The target is a bacterial 5-carboxymethyl-2-hydroxymuconate Delta-isomerase: MPHCIVEYTDNLGPEVGIRDLLEKVAAKFRDSDGVFPTGGIRVRAIRLTEYVIADGMADDAFVNVTAKIGPGRDPAFKKRFFSELFSVVKEHLQPVFDTRSFALSLYVEEADENGSYKENNIHARLKNRHQQL

The starting antibody Fv, numbered sequentially along each chain, was: VH: DVQLQESGPSLVKPSQTLSLTCSVTGDSVSSGAWSWIRKFPGNRLEYMGYVHGSGSTAYNPSLKSRISITRDTSKNQYYLDLNSVTTEDTATYYCANLIRFYWGQGTLVTVSA VL: DIVLTQSPATLSVTPGNSVSLSCRASQSIRKSLHWYQQKSHESPRLLIKFASKLASGIPSRFSGSGSGTDFTLSINSVETEDFGMYFCQQSLENPATFGGGTKLEIK

Folding the sequences together gives this model.
Amino acid sequence: MPHCIVEYTDNLGPEVGIRDLLEKVAAKFRDSDGVFPTGGIRVRAIRLTEYVIADGMADDAFVNVTAKIGPGRDPAFKKRFFSELFSVVKEHLQPVFDTRSFALSLYVEEADENGSYKENNIHARLKNRHQQL
Amino acid sequence: DVQLQESGPSLVKPSQTLSLTCSVTGDSVSSGAWSWIRKFPGNRLEYMGYVHGSGSTAYNPSLKSRISITRDTSKNQYYLDLNSVTTEDTATYYCANLIRFYWGQGTLVTVSA
Amino acid sequence: DIVLTQSPATLSVTPGNSVSLSCRASQSIRKSLHWYQQKSHESPRLLIKFASKLASGIPSRFSGSGSGTDFTLSINSVETEDFGMYFCQQSLENPATFGGGTKLEIK
Repeated sequence: MPHCIVEYTDNLGPEVGIRDLLEKVAAKFRDSDGVFPTGGIRVRAIRLTEYVIADGMADDAFVNVTAKIGPGRDPAFKKRFFSELFSVVKEHLQPVFDTRSFALSLYVEEADENGSYKENNIHARLKNRHQQL
Repeated sequence: DVQLQESGPSLVKPSQTLSLTCSVTGDSVSSGAWSWIRKFPGNRLEYMGYVHGSGSTAYNPSLKSRISITRDTSKNQYYLDLNSVTTEDTATYYCANLIRFYWGQGTLVTVSA
Repeated sequence: DIVLTQSPATLSVTPGNSVSLSCRASQSIRKSLHWYQQKSHESPRLLIKFASKLASGIPSRFSGSGSGTDFTLSINSVETEDFGMYFCQQSLENPATFGGGTKLEIK
């Protein structure tokens, strides 16, 4: 179920390592004691080419992370997990903070079960791989 | 203070692999991206690629078939391997961090029979 | 690859005069342009980052301007220690690329 969307401004440059950041975020979701099943994890980036930041007078940059999860998870778990996820993201992006004006945010959204529709056979692929080992 | 220091041979024969080490002090190679850049005779600078602290890499497409950049976080070092060198690979090689703007002193590598 | 074209190739100046060096990109790089000075047998020294931000420890006689494709490094009242090579570098797209350089020499 968890979707995680990393929106980033195109002025960050390639050495920031957005692909590597996506892998770290996915790894953090896998390390959740089964709360987020591996077959549901979908992490992606959206490169932004059109944006205005703050007063529009400088070459500011940002990264916004949105996590979309199912409802009903324990509030204490959510606070710990997403605080840890934010720390992973912040640590990766720390060099950007050190050299330019930059904003980082993480938002957590919960799906309404009445508005959620899904079909996913990745779970079966992962189960079959485990049984073959 | 952060310092980057290149080391390796100053003379390599054609068709061999050029191998260089960058030793980093004052910062950790486990964090950020760490690059190799070379300067040819005639003052042309060429970006070669980087390794990220995780081990992920990106290379200049002009070198992709010949280049490997790796790191060892326990030694706080990263490495350049350039395969199948020719005399056109004669250059001063720099290790660098282009996000934080760190540069090594550079090391001249001559490729000659 | 994004091509950075520097002009002029060589610039002769009497100390005390002011100069401007040009760097032009083959496509927009926004403000992801950096200026370096390199003297013989030395590593590049960062002067200006992100088109116009003066690097730490660099004298205020250096300044940078521009956005998009056209960029300028300006040196007010050139001093004898300023001669050497000047390079621009873009950091927006892989591979990072450098200009061909401008040699600043004392007239």

All structures and binding effects described here were computed, not measured in a laboratory.

## Round 1

Heavy-chain Y50F in CDR-H2 came with light-chain K31H in CDR-L1. Y50 had hydrogen-bonded to the target's P14 backbone and packed on E15, while K31 lay against target D59. The pair was expected to enhance affinity and became the running best. Both new residues kept the packing, so the lost hydrogen bond seemed dispensable, though the contacts did not explain the gain.

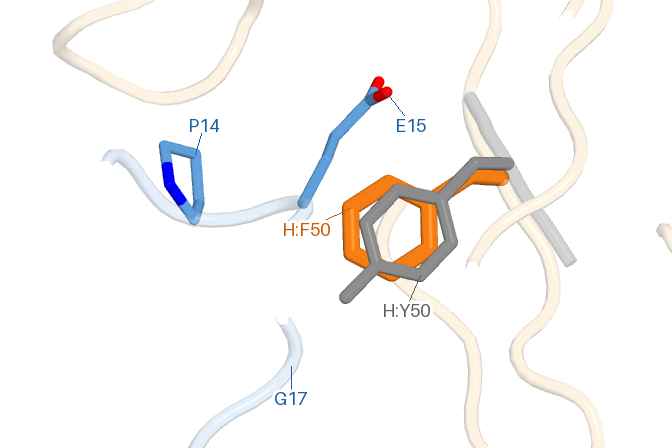
Heavy-chain Y50F beside P14, E15 and G17, with the old side chain gray, the new one orange and target residues blue. Dashes in these pictures mark polar contacts in a single prediction; the discussion ignores those that don't recur across predictions.

## Round 2

Heavy-chain H52R replaced a CDR-H2 histidine that packed on target D20. Expected affinity was enhanced, and the mutation was carried forward. Arginine formed a salt bridge with D20, packed on G17 and hydrogen-bonded to the E15 and V16 backbone. Its reach and multiple donors probably outweighed the like charge of nearby target K24.

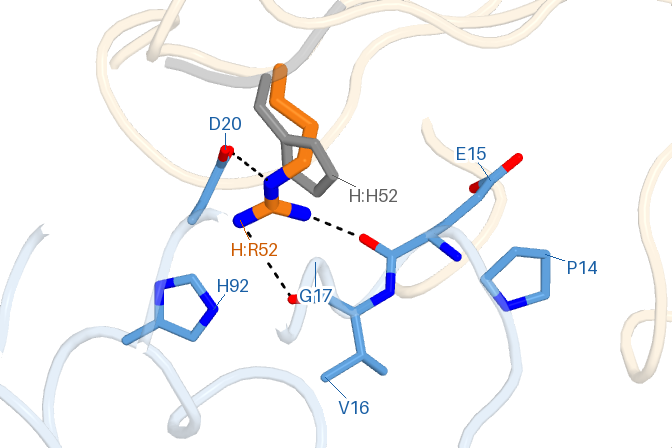
Heavy-chain H52R with target E15, V16, G17 and D20.

## Round 3

Heavy-chain S54, also in CDR-H2, hydrogen-bonded to target D20. S54Y was expected to reduce affinity sharply and was dropped. The tyrosine packed on target K24 instead, apparently a poor trade for a small hydroxyl placed at the carboxylate.

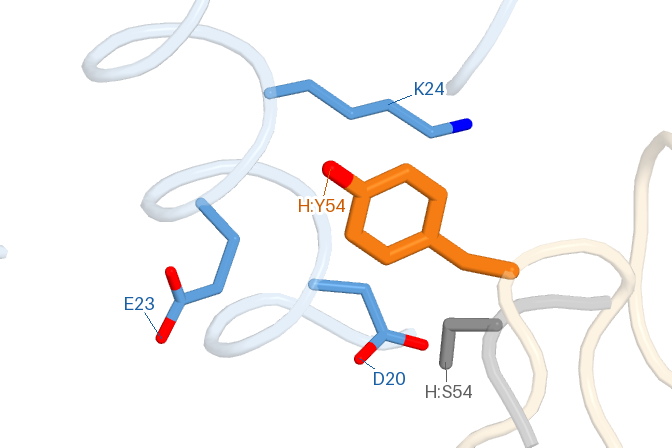
Heavy-chain S54Y with target D20, E23 and K24.

## Round 4

Heavy-chain R52Q changed the residue bonded to target D20 and the E15–V16 backbone, and light-chain L92I changed a CDR-L3 leucine resting on target N11. Expected affinity was essentially unchanged, so the running best stood. Q52 only packed on D20, I92 grazed target D10, G13 and P14, and heavy-chain Y47 gained packing on E15. Arginine's bonds were apparently replaceable here, perhaps partly because glutamine stayed polar without repelling K24.

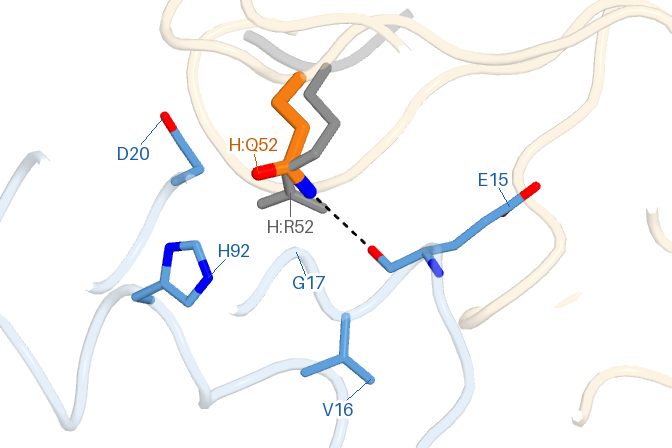
Heavy-chain R52Q with target E15, V16, G17 and D20.

## Round 5

Heavy-chain A33H enlarged a CDR-H1 residue that packed on target E15. A large reduction in affinity was expected, and alanine stayed. The variant could not be placed reliably on the target, plausibly because the ring crowded the space that E15 occupied.

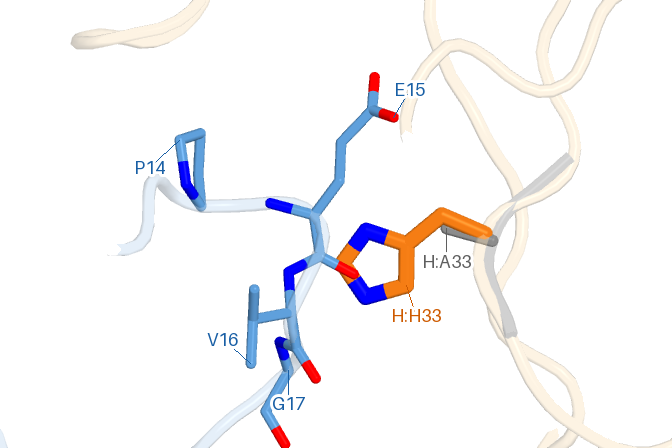
Heavy-chain A33H laid onto the earlier design's pose, with target P14, E15 and V16.

## Round 6

Heavy-chain S54R altered the serine bonded to target D20, while heavy-chain I99A shortened a CDR-H3 residue packed on target E15, V16 and P95. Together they were expected to reduce affinity greatly, and neither was kept. No dependable binding mode emerged. Lost hydrophobic packing at 99, bulk and positive charge at 54 near target K24, or both could have been responsible.

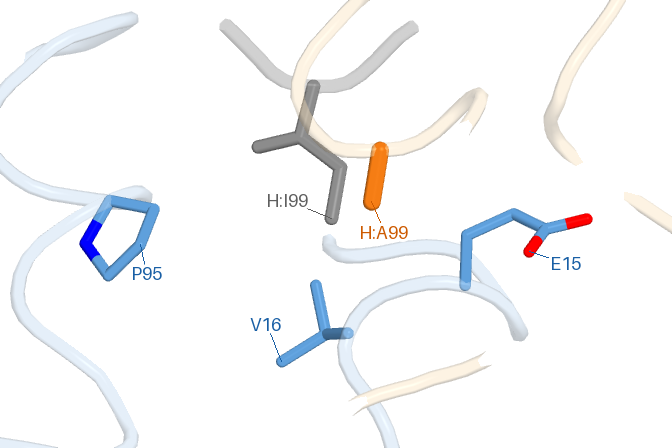
Heavy-chain I99A with target E15, V16 and P95.

## Round 7

Heavy-chain F101I, at a CDR-H3 position that brushed target T99, was paired with light-chain L92V, where leucine packed on target N11. This combination was expected to reduce affinity and was set aside. I101 made no lasting contact, V92 only skimmed target D10, G13 and P14, and heavy-chain R100 lost its packing on P95. The smaller side chains may have loosened both loops.

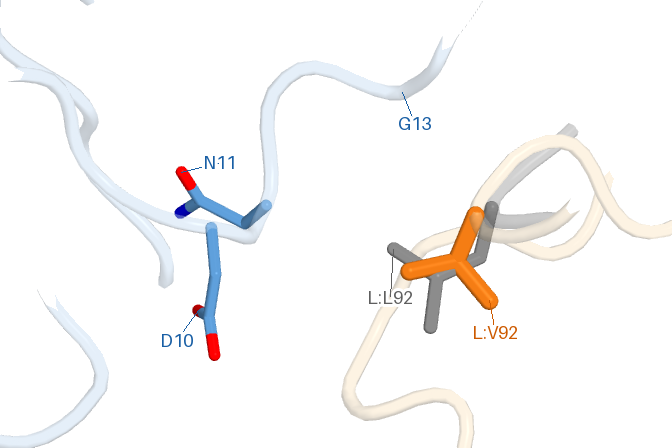
Light-chain L92V with target D10, N11 and G13.

## Round 8

Light-chain L92S and N94R changed the CDR-L3 residues lying on target N11 and P14, respectively. Expected affinity was severely reduced, leaving the running best in place. The binder's position became uncertain. Serine may have offered too little surface, or arginine too much bulk beside the proline.

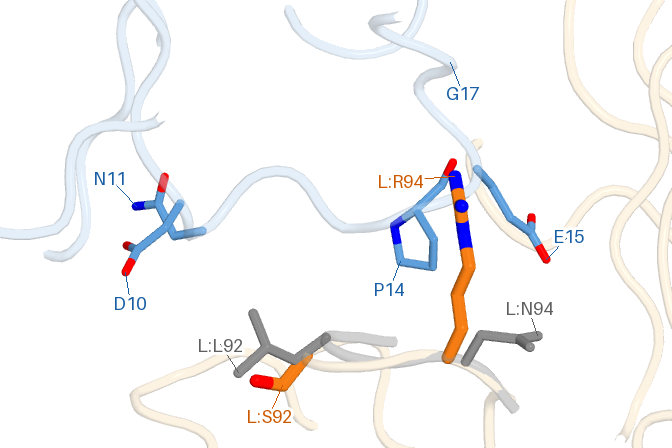
Light-chain L92S and N94R laid onto the earlier design's pose, with target D10, N11 and P14.

## Round 9

Heavy-chain S56Y replaced a CDR-H2 serine that by then scarcely reached target D20. It was expected to enhance affinity and joined the running best. The ring packed on target R19 and D20, probably covering surface that serine could not. Heavy-chain Y47 also gained packing on E15, while R52 lost its contact with G17.

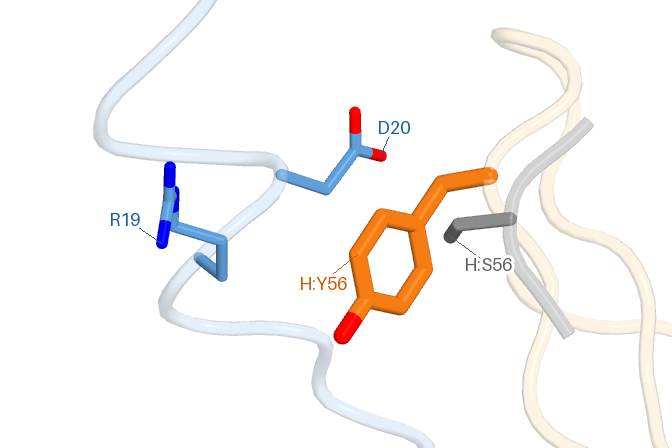
Heavy-chain S56Y with target R19 and D20.

## Round 10

Heavy-chain Y56S and light-chain H31K restored the starting residues at positions packed on target R19 and D20, and on D59, respectively. The reversions were expected to reduce affinity and were discarded. S56 hydrogen-bonded to D20 and K31 still met D59, but heavy-chain Y47 lost its E15 packing, and R52 regained G17 while losing a hydrogen bond it had acquired to target H92. This fitted a preference for the ring at 56, though light-chain 31 may have contributed.

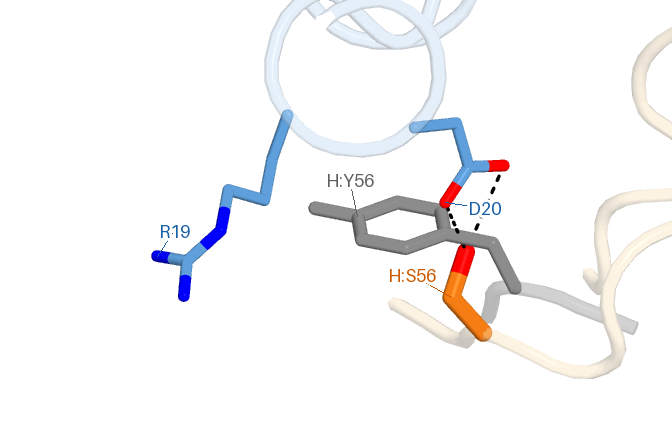
Heavy-chain Y56S with target R19 and D20.

## Round 11

Heavy-chain I99H put an imidazole where isoleucine nestled against target E15, V16 and P95. This was expected to reduce affinity drastically, so isoleucine remained. No convincing complex was predicted. A flat, polar ring probably suited the valine and proline poorly, consistent with a need for a sizeable aliphatic side chain.

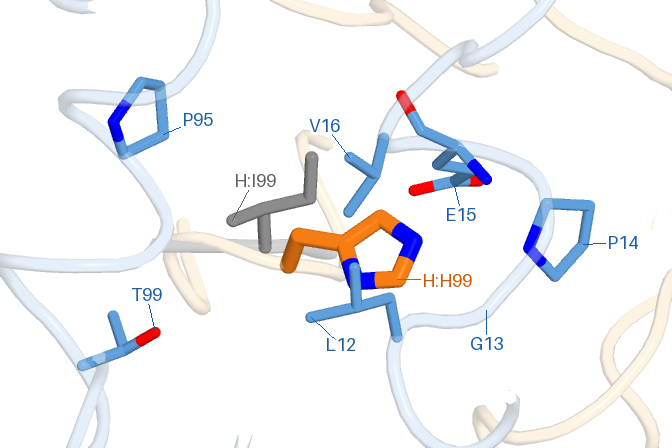
Heavy-chain I99H laid onto the earlier design's pose, with target E15, V16 and P95.

## Round 12

Heavy-chain R52F replaced the arginine bonded to target D20, H92 and the E15–V16 backbone. The expected reduction in affinity was large, and the mutation was rejected. Phenylalanine packed on G17 and D20 but made no polar bonds. Since glutamine had been tolerated, a rigid nonpolar ring among polar groups was a likelier problem than lost charge alone.

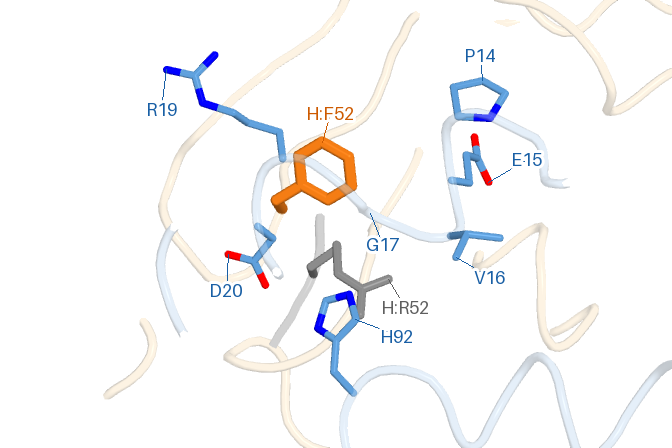
Heavy-chain R52F with target E15, V16, G17, D20 and H92.

## Round 13

Heavy-chain F50Y, R52H and Y56S returned CDR-H2 to its starting sequence, alongside light-chain N94G. F50 had packed on target P14 and E15, R52 had bonded to D20, H92 and the backbone, Y56 had covered R19 and D20, and N94 had rested on P14. The set was expected to reduce affinity substantially and went no further. Y50 packed only on E15, H52 and S56 hydrogen-bonded to D20, and G94 hardly reached P14. The cost probably reflected several lost contacts together.

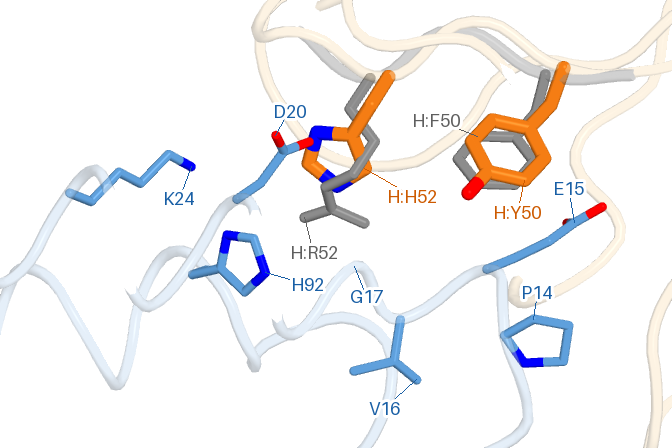
Heavy-chain R52H and F50Y with target P14, E15, D20 and H92.

## Round 14

Heavy-chain R52L changed the arginine linking target D20, H92 and the E15–V16 backbone, and light-chain L92N changed the leucine on target N11. Reduced affinity was expected, and the running best held. L52 merely packed on D20, while N92 lightly brushed target D10, G13 and P14. The result fitted a preference for polarity at 52, although the two effects could not be separated.

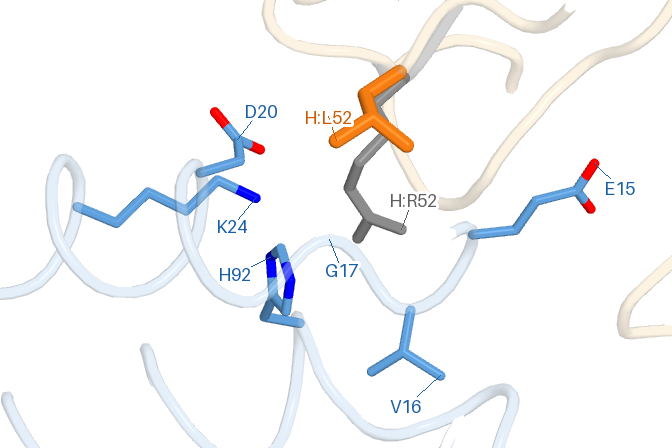
Heavy-chain R52L with target E15, V16, D20 and H92.

## Round 15

Heavy-chain V29I and G32N in CDR-H1 came with L98M and R100W in CDR-H3. V29 had no stable target contact, G32 and L98 grazed target P95 and E15 respectively, and R100 packed on P95 and salt-bridged to target D98. The four were expected to enhance affinity and were all carried forward.

I29 still made no steady contact, but N32 packed on P95 and M98 on E15. W100 packed on P95 and D98 and hydrogen-bonded to the latter. New hydrogen bonds also joined heavy-chain S31 to target E91 and the heavy-chain I99 backbone to target T99. Fuller coverage of this helix probably helped, though no single mutation could be credited.

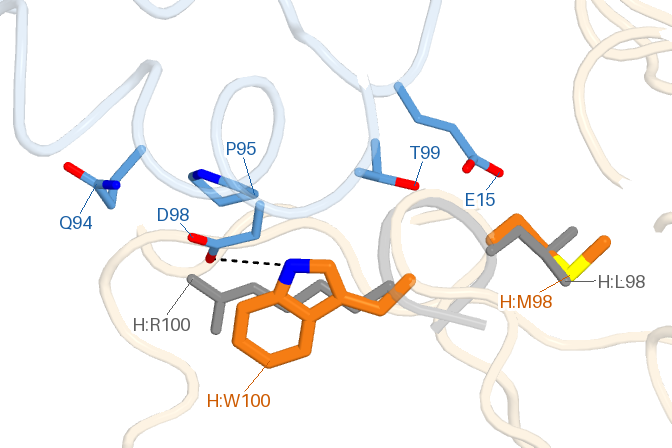
Heavy-chain R100W and L98M with target E15, P95, D98 and T99.

## Round 16

Heavy-chain S35N in CDR-H1 and S54D in CDR-H2 replaced serines hydrogen-bonded to target E15 and D20, respectively. They were expected to reduce affinity steeply and were not kept. N35 lost E15, as did heavy-chain Y47, and the S31 bond to target E91 disappeared. D54 salt-bridged to target K24 but sat close to the like-charged D20. New contacts with target G17, H92 and T99 apparently could not offset that repulsion and the disturbed E15 site.

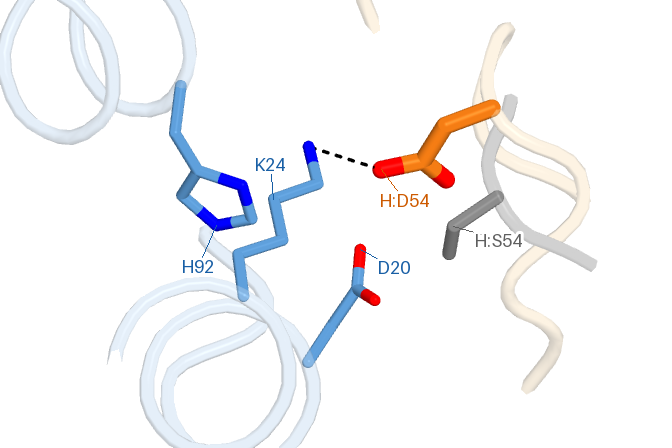
Heavy-chain S54D with target D20, K24 and H92.

## What the predictions favor

The best design came from round 15 and was expected to have far higher affinity than the start. It carried heavy-chain V29I, G32N, Y50F, H52R, S56Y, L98M and R100W, plus light-chain K31H: VH: DVQLQESGPSLVKPSQTLSLTCSVTGDSISSNAWSWIRKFPGNRLEYMGFVRGSGYTAYNPSLKSRISITRDTSKNQYYLDLNSVTTEDTATYYCANMIWFYWGQGTLVTVSA VL: DIVLTQSPATLSVTPGNSVSLSCRASQSIRHSLHWYQQKSHESPRLLIKFASKLASGIPSRFSGSGSGTDFTLSINSVETEDFGMYFCQQSLENPATFGGGTKLEIK

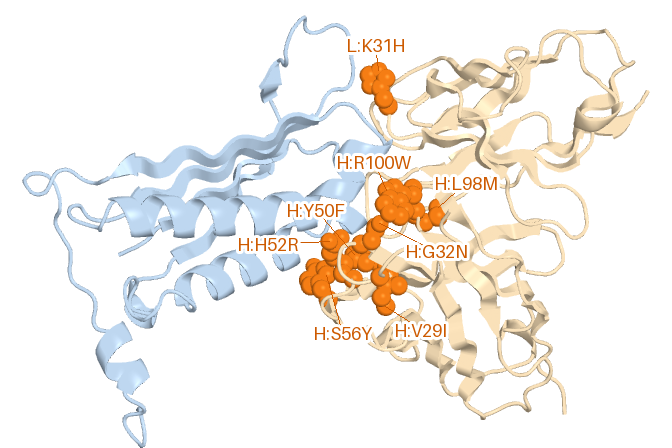
The final complex, with the target pale blue, the binder pale orange and side chains differing from the start as orange spheres.

The predictions favored a close fit around target E15, with small heavy-chain A33, hydroxyls from S35 and Y47, and packing from F50, M98 and I99. Around target D20 they favored a long polar side chain at heavy-chain 52 (arginine, with glutamine tolerated in one pairing), serine at 54 and tyrosine at 56, reaching target R19. The target's P95 helix suited aliphatic heavy-chain I99, with N32 and W100 favored as part of a group. The light chain supported the edges, with R30 on target D10, H31 on D59, F50 on T99 and R100, and N94 on P14.

The clearest things to avoid were histidine at heavy-chain 33 or 99, phenylalanine at 52 and tyrosine at 54. Charge at heavy-chain 54, leucine at 52, shortening I99 and replacing S35 or light-chain N94 were also disfavored, though only in combinations.